# Fitting a minibinder to the sheet edge of an Actinomycetes phosphatase

Target, an Actinomycetes phosphatase or possibly one domain of it: MISPTAPQILAETDAILFDFNGTLSNDEDLLQSCYAQALLELNYPALGVTEYEALLGRSEPDIAETLIRARSDKDIKAQTTLLIDAVARQYQTACQQVPRVSTATVFMIKELAKTHKLGIVTGTLRRLIEPVLSDLGIAEYFHTVITIEDVHKGKPAPEGFLLGAAHLHISPSKIMVFEDSAAGVAAAHAAGMKVIAVGPAAGLSEFLEKIEDFPHIAV

Starting minibinder, 63 residues: MIEVEMKVEDEEIEGLYEWIEENGAFLYLDEDGRAFVYVKNEKQADKLIKFFHKLKEERRRRR

This is the structural model for those sequences.
Amino acid sequence: MISPTAPQILAETDAILFDFNGTLSNDEDLLQSCYAQALLELNYPALGVTEYEALLGRSEPDIAETLIRARSDKDIKAQTTLLIDAVARQYQTACQQVPRVSTATVFMIKELAKTHKLGIVTGTLRRLIEPVLSDLGIAEYFHTVITIEDVHKGKPAPEGFLLGAAHLHISPSKIMVFEDSAAGVAAAHAAGMKVIAVGPAAGLSEFLEKIEDFPHIAV
Amino acid sequence: MIEVEMKVEDEEIEGLYEWIEENGAFLYLDEDGRAFVYVKNEKQADKLIKFFHKLKEERRRRR
């Protein structure tokens, strides 16, 4: 039984699927601000102190609908669409002013693309993610971008990751997933994939460069 | 860092990751349910091991 190393994990991997929000993009605080401002723009009661935190990990349509249902019992679909429109406008503007995908992350994407097929599997909407990828000039490095519109069930269901694997033409057992949420880790595992979960304190580059010969404890 | 290896069942993944997120660790989980958790030091490793045993005991009681 051999402890894994980053070179060994990468050598056994043909493709990498990334989560976007909280993984490639440091934008959860921004998204919370966007929802707060969009609710006020639409003349709804303000976002509660812990209300957004309770929704972390859900897809953007699920978050938006939940916030609207808490504030209205009429025209839910139409009001959810208006909320999403406002969030998308604010998100796009903010990301253009201050990119939430770091230059270190852009460099990592370019380096990994030299040796691996790359894709994204996200619970966000295509209209939120595509402008960011285009503005940063990194869209070309991803063979596929699976958004919430492409699936019937979001994370923790494995559907999005399996669809990504199908688009890449790579067996799930040869895919590594980078994730930052419990639902995403569960989804990737249910898809039969390897998962690296990047916590708030851990960097992807630190994991990829230094995971060798750590002291080992088996439980 | 210290690498702690454990075997996880599907039902345990979310609880394990919640601990990992709260404690500033990170996780490699292979396709077979073998989890390798990377913690800062021995004190964190001991906390993780205690948590994992508790998680396993709670699962058994529910079954």

The site is an exposed strand of the target, Lys194 to Val198, with its neighbouring helices and both chain ends. Initially, the binder's second strand pairs with target Ala197, and its first strand runs along the target's C-terminal tail. All structures and binding outcomes here are computational predictions rather than measurements, so experiments could disagree.

Each candidate is compared with the parent sequence, meaning the best design so far. Mutations always refer to the binder.

## The second strand and the helices around it

The first candidate combines Glu21Asn, Leu27Phe and Glu31Asp. Binder Leu27, in the second strand, hydrogen bonds backbone to backbone with target Ala197. Helical Glu21 only grazes target Pro200, and loop residue Glu31 has no regular partner. The modelled interface deteriorates sharply, and the binder can no longer be placed reliably. A ring at position 27 might disturb the strand pairing, but any of the mutations could be responsible.

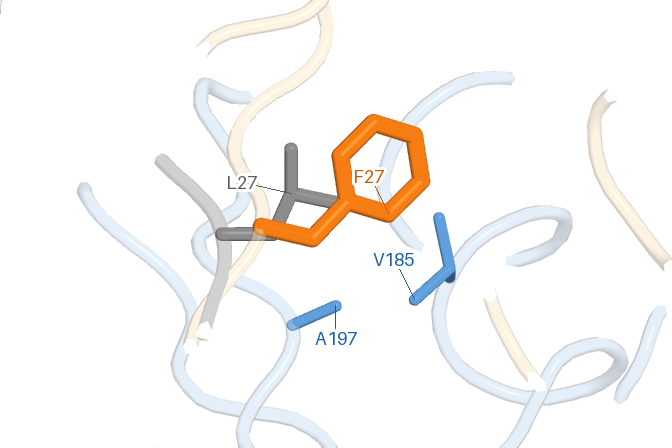
Leu27Phe near target Val185 and Ala197, with the old side chain in gray, the new one in orange and target residues in blue. Here and below, any dashes link polar atoms that lie close in one sampled model; the text counts only contacts that most of the models share.

Next come Lys7Arg, Tyr28Leu and Ala35Gly, one in each binder strand. Only Tyr28 touches the target, at Ile9 and Lys194. This candidate comes out ahead in the prediction and becomes the parent sequence. Leu28 sits against target Ala6, Ile9, Met176 and Ile196, while binder Leu29 gains target Val195 and binder Phe52 loses target Val219. Leucine plausibly suits this hydrophobic patch better than a large, polar-tipped ring, although its contribution is not isolated.

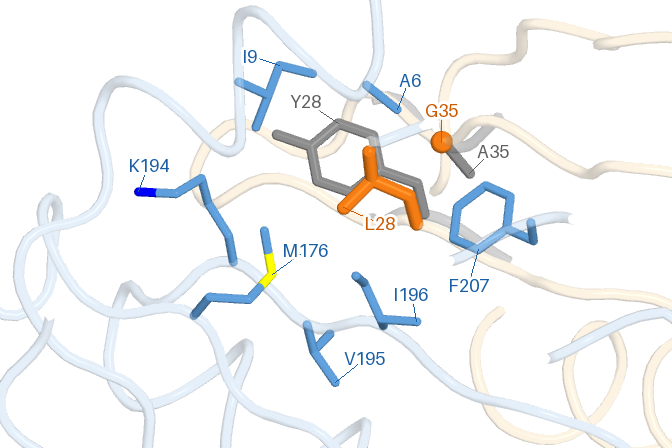
Tyr28Leu and Ala35Gly, with target residues including Ala6, Ile9, Met176 and Ile196.

His53Arg changes a second-helix residue with no lasting target contact. It is predicted to be neutral and is not kept. Arginine finds no partner either, which probably explains the indifference.

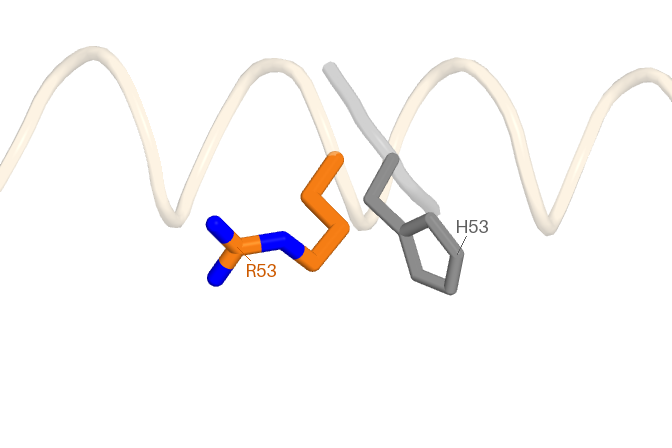
His53Arg, with no target residue close enough to draw.

Glu21Ala shortens a first-helix side chain that, in this parent sequence, does not engage the target. The modelled interface improves, and the mutation is carried forward. Alanine makes no consistent contact either, so contacts do not explain the gain. It may stabilize the helix or remove an awkward charge near target Pro200.

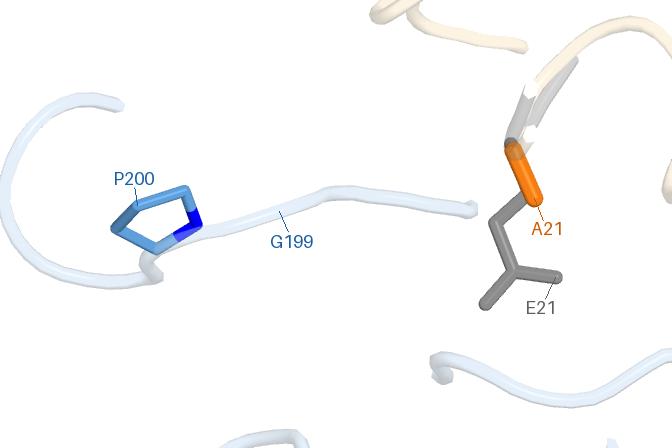
Glu21Ala beside target Gly199 and Pro200.

Leu29Ile and Ile49Tyr are tried together. Binder Leu29 rests on target His189 and Val195 and pairs with the Val195 backbone, whereas Ile49, in the second helix, is now off the interface. The candidate is inferior by the score. Ile29 keeps the same partners, but binder Asp30 loses its backbone hydrogen bond to target His189, and binder Glu31 leaves target Gly192 and Met193. Branching close to the backbone may shift the strand's end, though Tyr49 could also act through the fold.

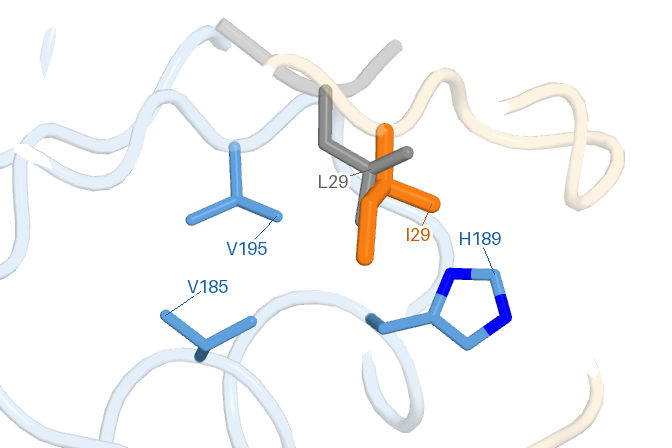
Leu29Ile with target Val185, His189 and Val195.

## The first helix and the hydrophobic patch

Another candidate carries Tyr17His, Glu31Gln and Phe52Tyr. From the first helix, binder Tyr17 hydrogen bonds to the backbone of target Asp180 and lies against Asp180, Ser181, Ala182 and Ala197. Binder Glu31 touches target Gly192 and Met193, and Phe52 has no target partner. The prediction is essentially unchanged, so the parent sequence stays. His17 keeps the hydrogen bond but packs only against target Ser181 and Ala182, Gln31 retains target Gly192, and Tyr52 reaches target Val219. Losses and gains may cancel.

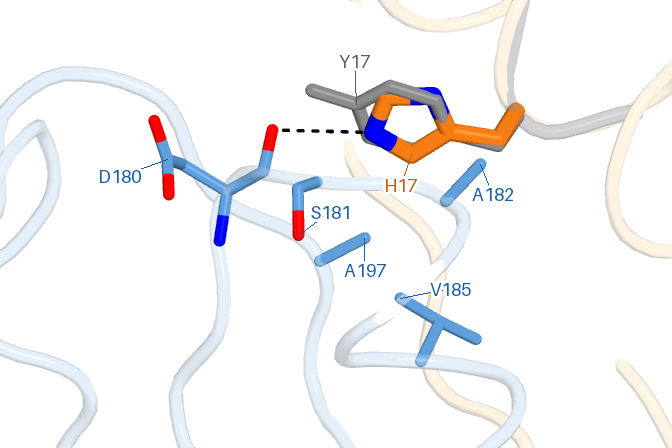
Tyr17His with target Asp180, Ser181, Ala182, Val185 and Ala197.

Ile2Trp and Leu28Trp put tryptophan into the first and second strands. Binder Ile2 brushes target Ile217, and Leu28 contacts target Ala6, Met176 and Ile196. The pair comes out far behind in the prediction. Trp2 lies on target Pro215 and Ile217, while Trp28 meets target Thr5, Ile9 and Ile196 but misses Met176. The indole may be too large to settle where leucine does.

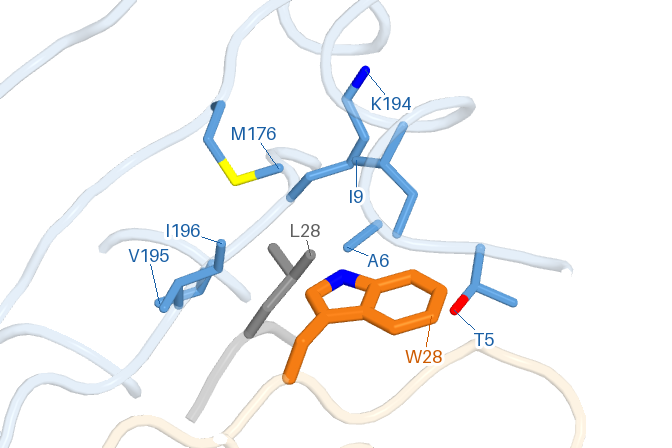
Leu28Trp among target residues including Thr5, Ile9, Met176 and Ile196.

Tyr17His then appears alone, replacing the ring that spans from target Asp180 to Ala197. It is predicted to be deleterious. Histidine hydrogen bonds to the backbones of target Asp180 and Ala182, yet gives up packing against Asp180 and Ala197. Tyrosine's broader coverage seems to matter more than added hydrogen bonding, which suggests that the companion mutations compensated earlier.

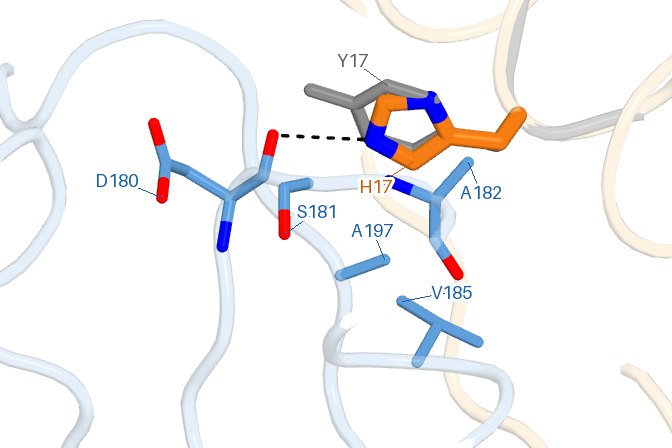
Tyr17His alone, near target Asp180, Ser181, Ala182 and Ala197.

## The paired strand and its neighbours

Phe26Leu, Leu27Ile and Leu29Lys all fall in the binder's second strand. Phe26 touches target Val198, Leu27 pairs with and leans on target Ala197, and Leu29 engages target His189 and Val195. The modelled interface deteriorates greatly. Leu26 reaches target Ile196, Val198, Ala202 and Phe207, but Ile27 keeps only its backbone pairing and Lys29 disengages. Binder Asp10 also loses its hydrogen bond to target His189, and binder Ile13 leaves target Val185 and Ala186. A charge in Leu29's largely nonpolar seat is the likeliest cause, though it is not tested alone.

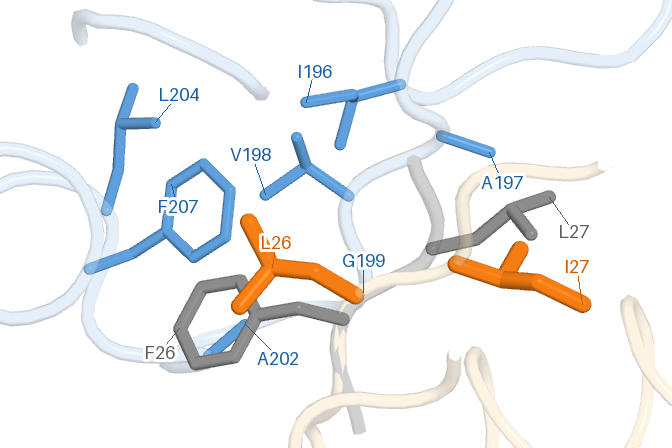
Phe26Leu and Leu27Ile, with target residues including Ile196, Ala197, Val198 and Phe207.

Val4Ile, Leu28Phe and Asp30Tyr follow. Binder Val4 touches target Val219, Leu28 occupies the hydrophobic patch, and Asp30 bonds through its backbone to target His189. This candidate is far inferior by the score. Ile4 retains target Val219, now joined by binder Met6. Phe28 contacts target Pro4, Ile9, Lys194 and Ile196 but not Met176, and Tyr30 trades the hydrogen bond for packing against target Lys194. Either new ring could displace the strand.

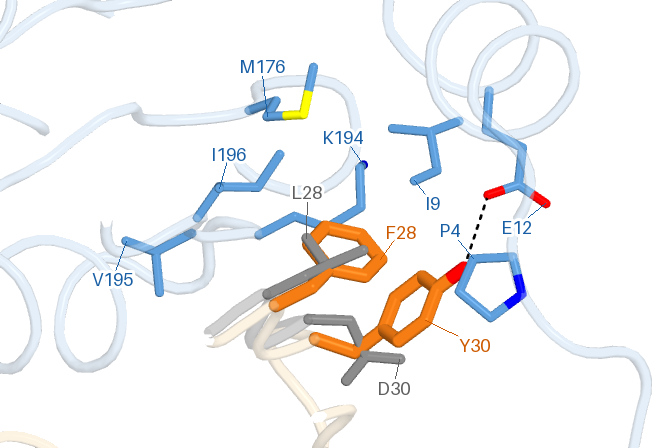
Leu28Phe and Asp30Tyr, with target residues including Pro4, Ile9, Lys194 and Ile196.

Val4Phe, Glu31His and Arg34Val replace residues that touch, respectively, target Val219, target Gly192 and Met193, and target Pro4. The combination falls behind in the prediction. His31 keeps its partners, but Phe4 and Val34 have none. Binder Ile13 also loses target Ala186, and binder Asp30 its bond to target His189. These indirect losses suggest a shift in docking that cannot be pinned on one mutation.

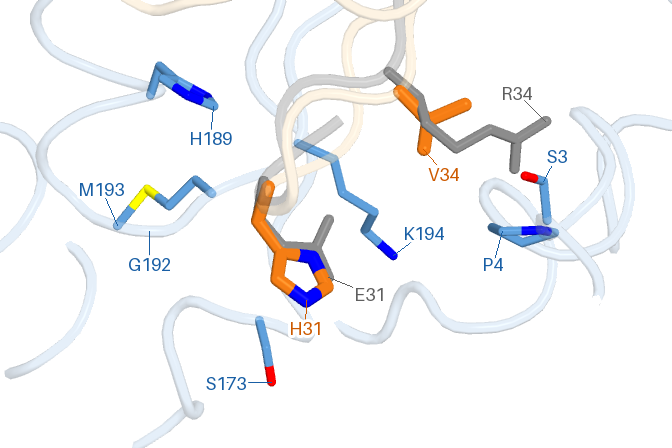
Glu31His and Arg34Val, with target residues including Pro4, His189, Gly192 and Met193.

## The flanking strands

Met6Ser alters a first-strand residue with no persistent target contact. It is predicted to be strongly deleterious, and no dependable bound arrangement emerges. Methionine may support the binder's own hydrophobic core, a job that small, polar serine would do poorly.

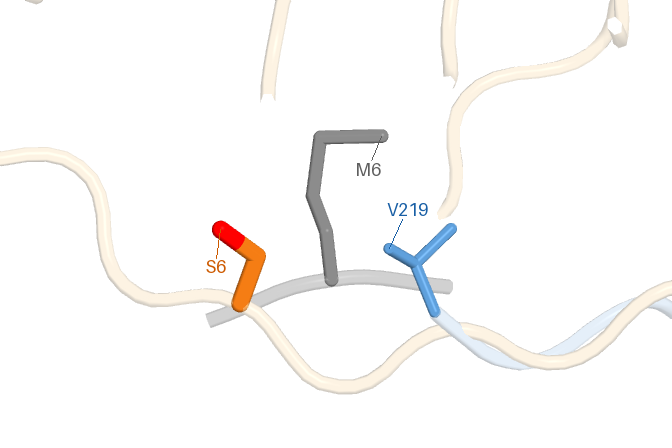
Met6Ser near target Val219, with the variant laid onto the parent sequence's pose.

Arg34Thr replaces the third-strand arginine that leans on target Pro4. The candidate comes out level in the prediction and is not adopted. Thr34 does not hold that contact, and binder Leu28 loses target Ala6, so both contacts look dispensable.

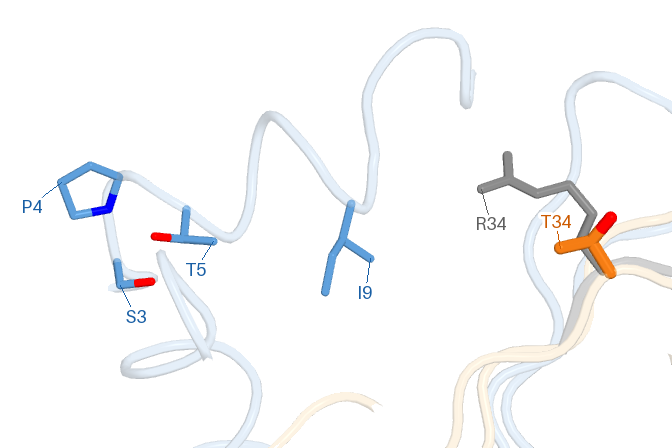
Arg34Thr near target Ser3, Pro4, Thr5 and Ile9.

Asp10Asn and Arg34His change the first-helix residue that hydrogen bonds to target His189 and, again, the neighbour of target Pro4. The modelled interface holds steady, and the parent sequence is retained. Both interactions survive, suggesting that position 10 can bond adequately without a negative charge.

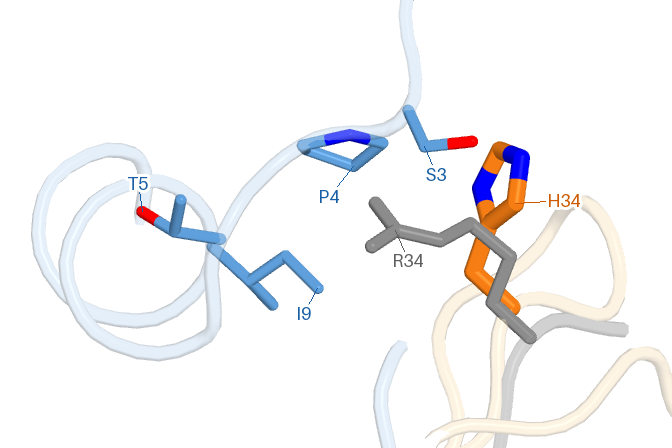
Arg34His near target Ser3, Pro4, Thr5 and Ile9.

## Across the binder's sheet and its loop

Leu27Glu, Leu28Trp and Leu29Ala replace the consecutive leucines lying along target Val195 to Ala197. The candidate lands far behind in the prediction, with no trustworthy placement on the target. Adding charge, adding bulk and trimming a hydrophobic side chain could each undermine this strand.

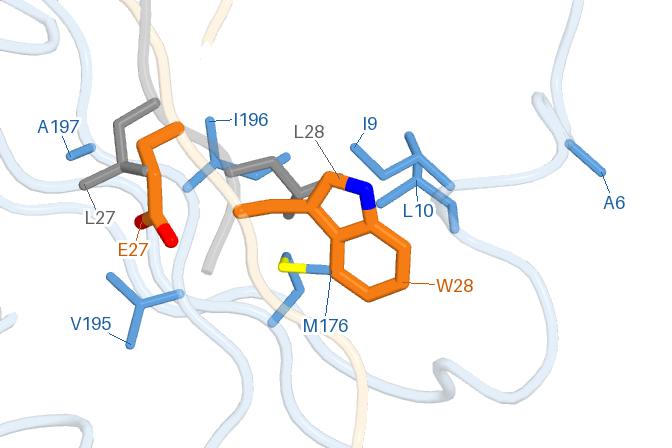
Leu28Trp and Leu27Glu, with target residues including Met176, Val195, Ile196 and Ala197.

Leu28Trp by itself changes only the side chain facing target Ala6, Met176 and Ile196. The modelled interface deteriorates severely. Trp28 still touches target Pro4, Ile9, Met176 and Ile196, so losing Met176 cannot be the general explanation. Poor accommodation of bulky aromatic rings is more plausible, and is consistent with the tyrosine and phenylalanine designs too.

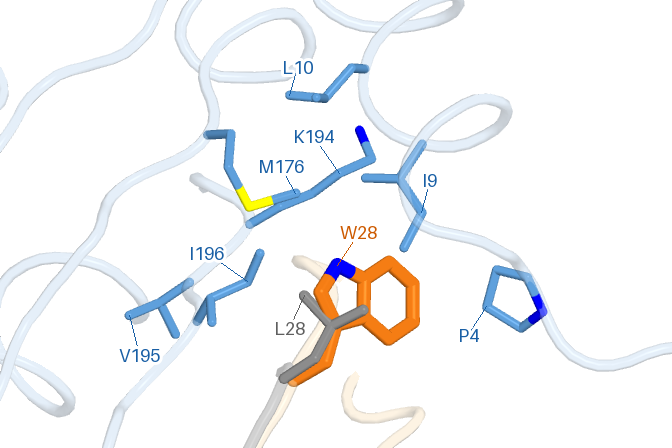
Leu28Trp alone, with target residues including Pro4, Ile9, Met176 and Ile196.

Glu3Lys comes with Ile49Met. First-strand Glu3 only skims target Ala6 and Ile217, and binder Ile49 has no target partner. The candidate is superior by the score and becomes the parent sequence. Neither new side chain holds a target contact. Elsewhere, binder Tyr17 gains a hydrogen bond to the backbone of target Val198, binder Phe26 reaches target Glu206, and binder Glu31 loses target Met193. The benefit appears indirect, perhaps through charge or core packing, and could come from either mutation.

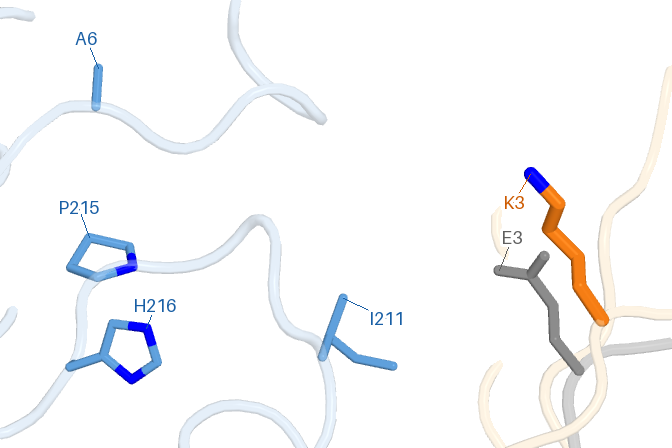
Glu3Lys with target Ala6, Ile211, Pro215 and His216.

Glu31Asp shortens the loop side chain resting on target Gly192. It is predicted to be deleterious and is dropped. Asp31 touches both target Gly192 and Met193, so the contacts offer no clear reason. The shorter side chain may favor a different loop geometry.

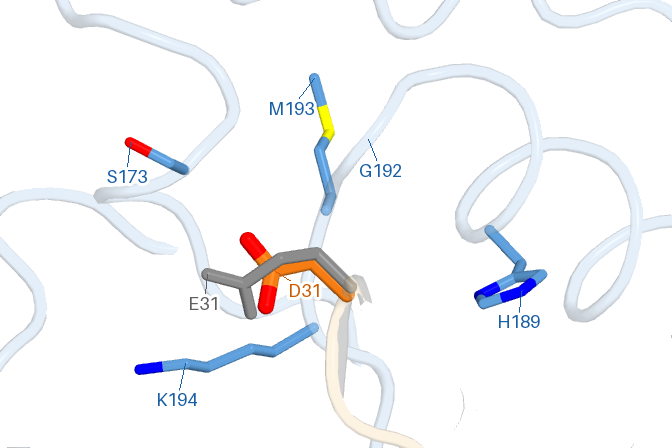
Glu31Asp with target Ser173, His189, Gly192, Met193 and Lys194.

## The whole interface

The best design carries Glu3Lys, Lys7Arg, Glu21Ala, Tyr28Leu, Ala35Gly and Ile49Met. It comes out far ahead of the start in the prediction, with a confidently modelled interface.

Its sequence: MIKVEMRVEDEEIEGLYEWIAENGAFLLLDEDGRGFVYVKNEKQADKLMKFFHKLKEERRRRR

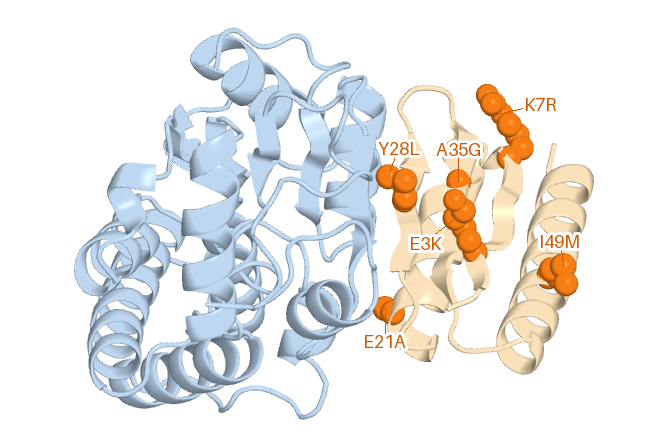
The final complex, with the target in pale blue, the binder in pale orange and side chains that differ from the start as orange spheres.

The predictions favor a binder that extends the target's sheet, with Leu27 and Leu29 pairing to target Ala197 and Val195. Between them, position 28 does best with a medium-sized aliphatic side chain, leucine, against target Ile9, Met176 and Ile196. Binder Phe26 covers target Val198, Glu206 and Phe207, while at the other end glutamate is preferred to aspartate at position 31.

On the first helix, they favor tyrosine at 17, which combines broad packing with hydrogen bonds to the target backbone, and alanine over glutamate at 21. Hydrophobic Ile13 lies on target Val185, Ala186 and His189, and a hydrogen-bonding side chain at 10 also meets that histidine.

Binder positions 34 and 53 look tolerant. The predictions argue against aromatic bulk at 28, most clearly tryptophan, and against serine in place of Met6, even though that methionine lies off the interface. More tentatively, they also disfavor charged or beta-branched replacements for Leu27 and Leu29.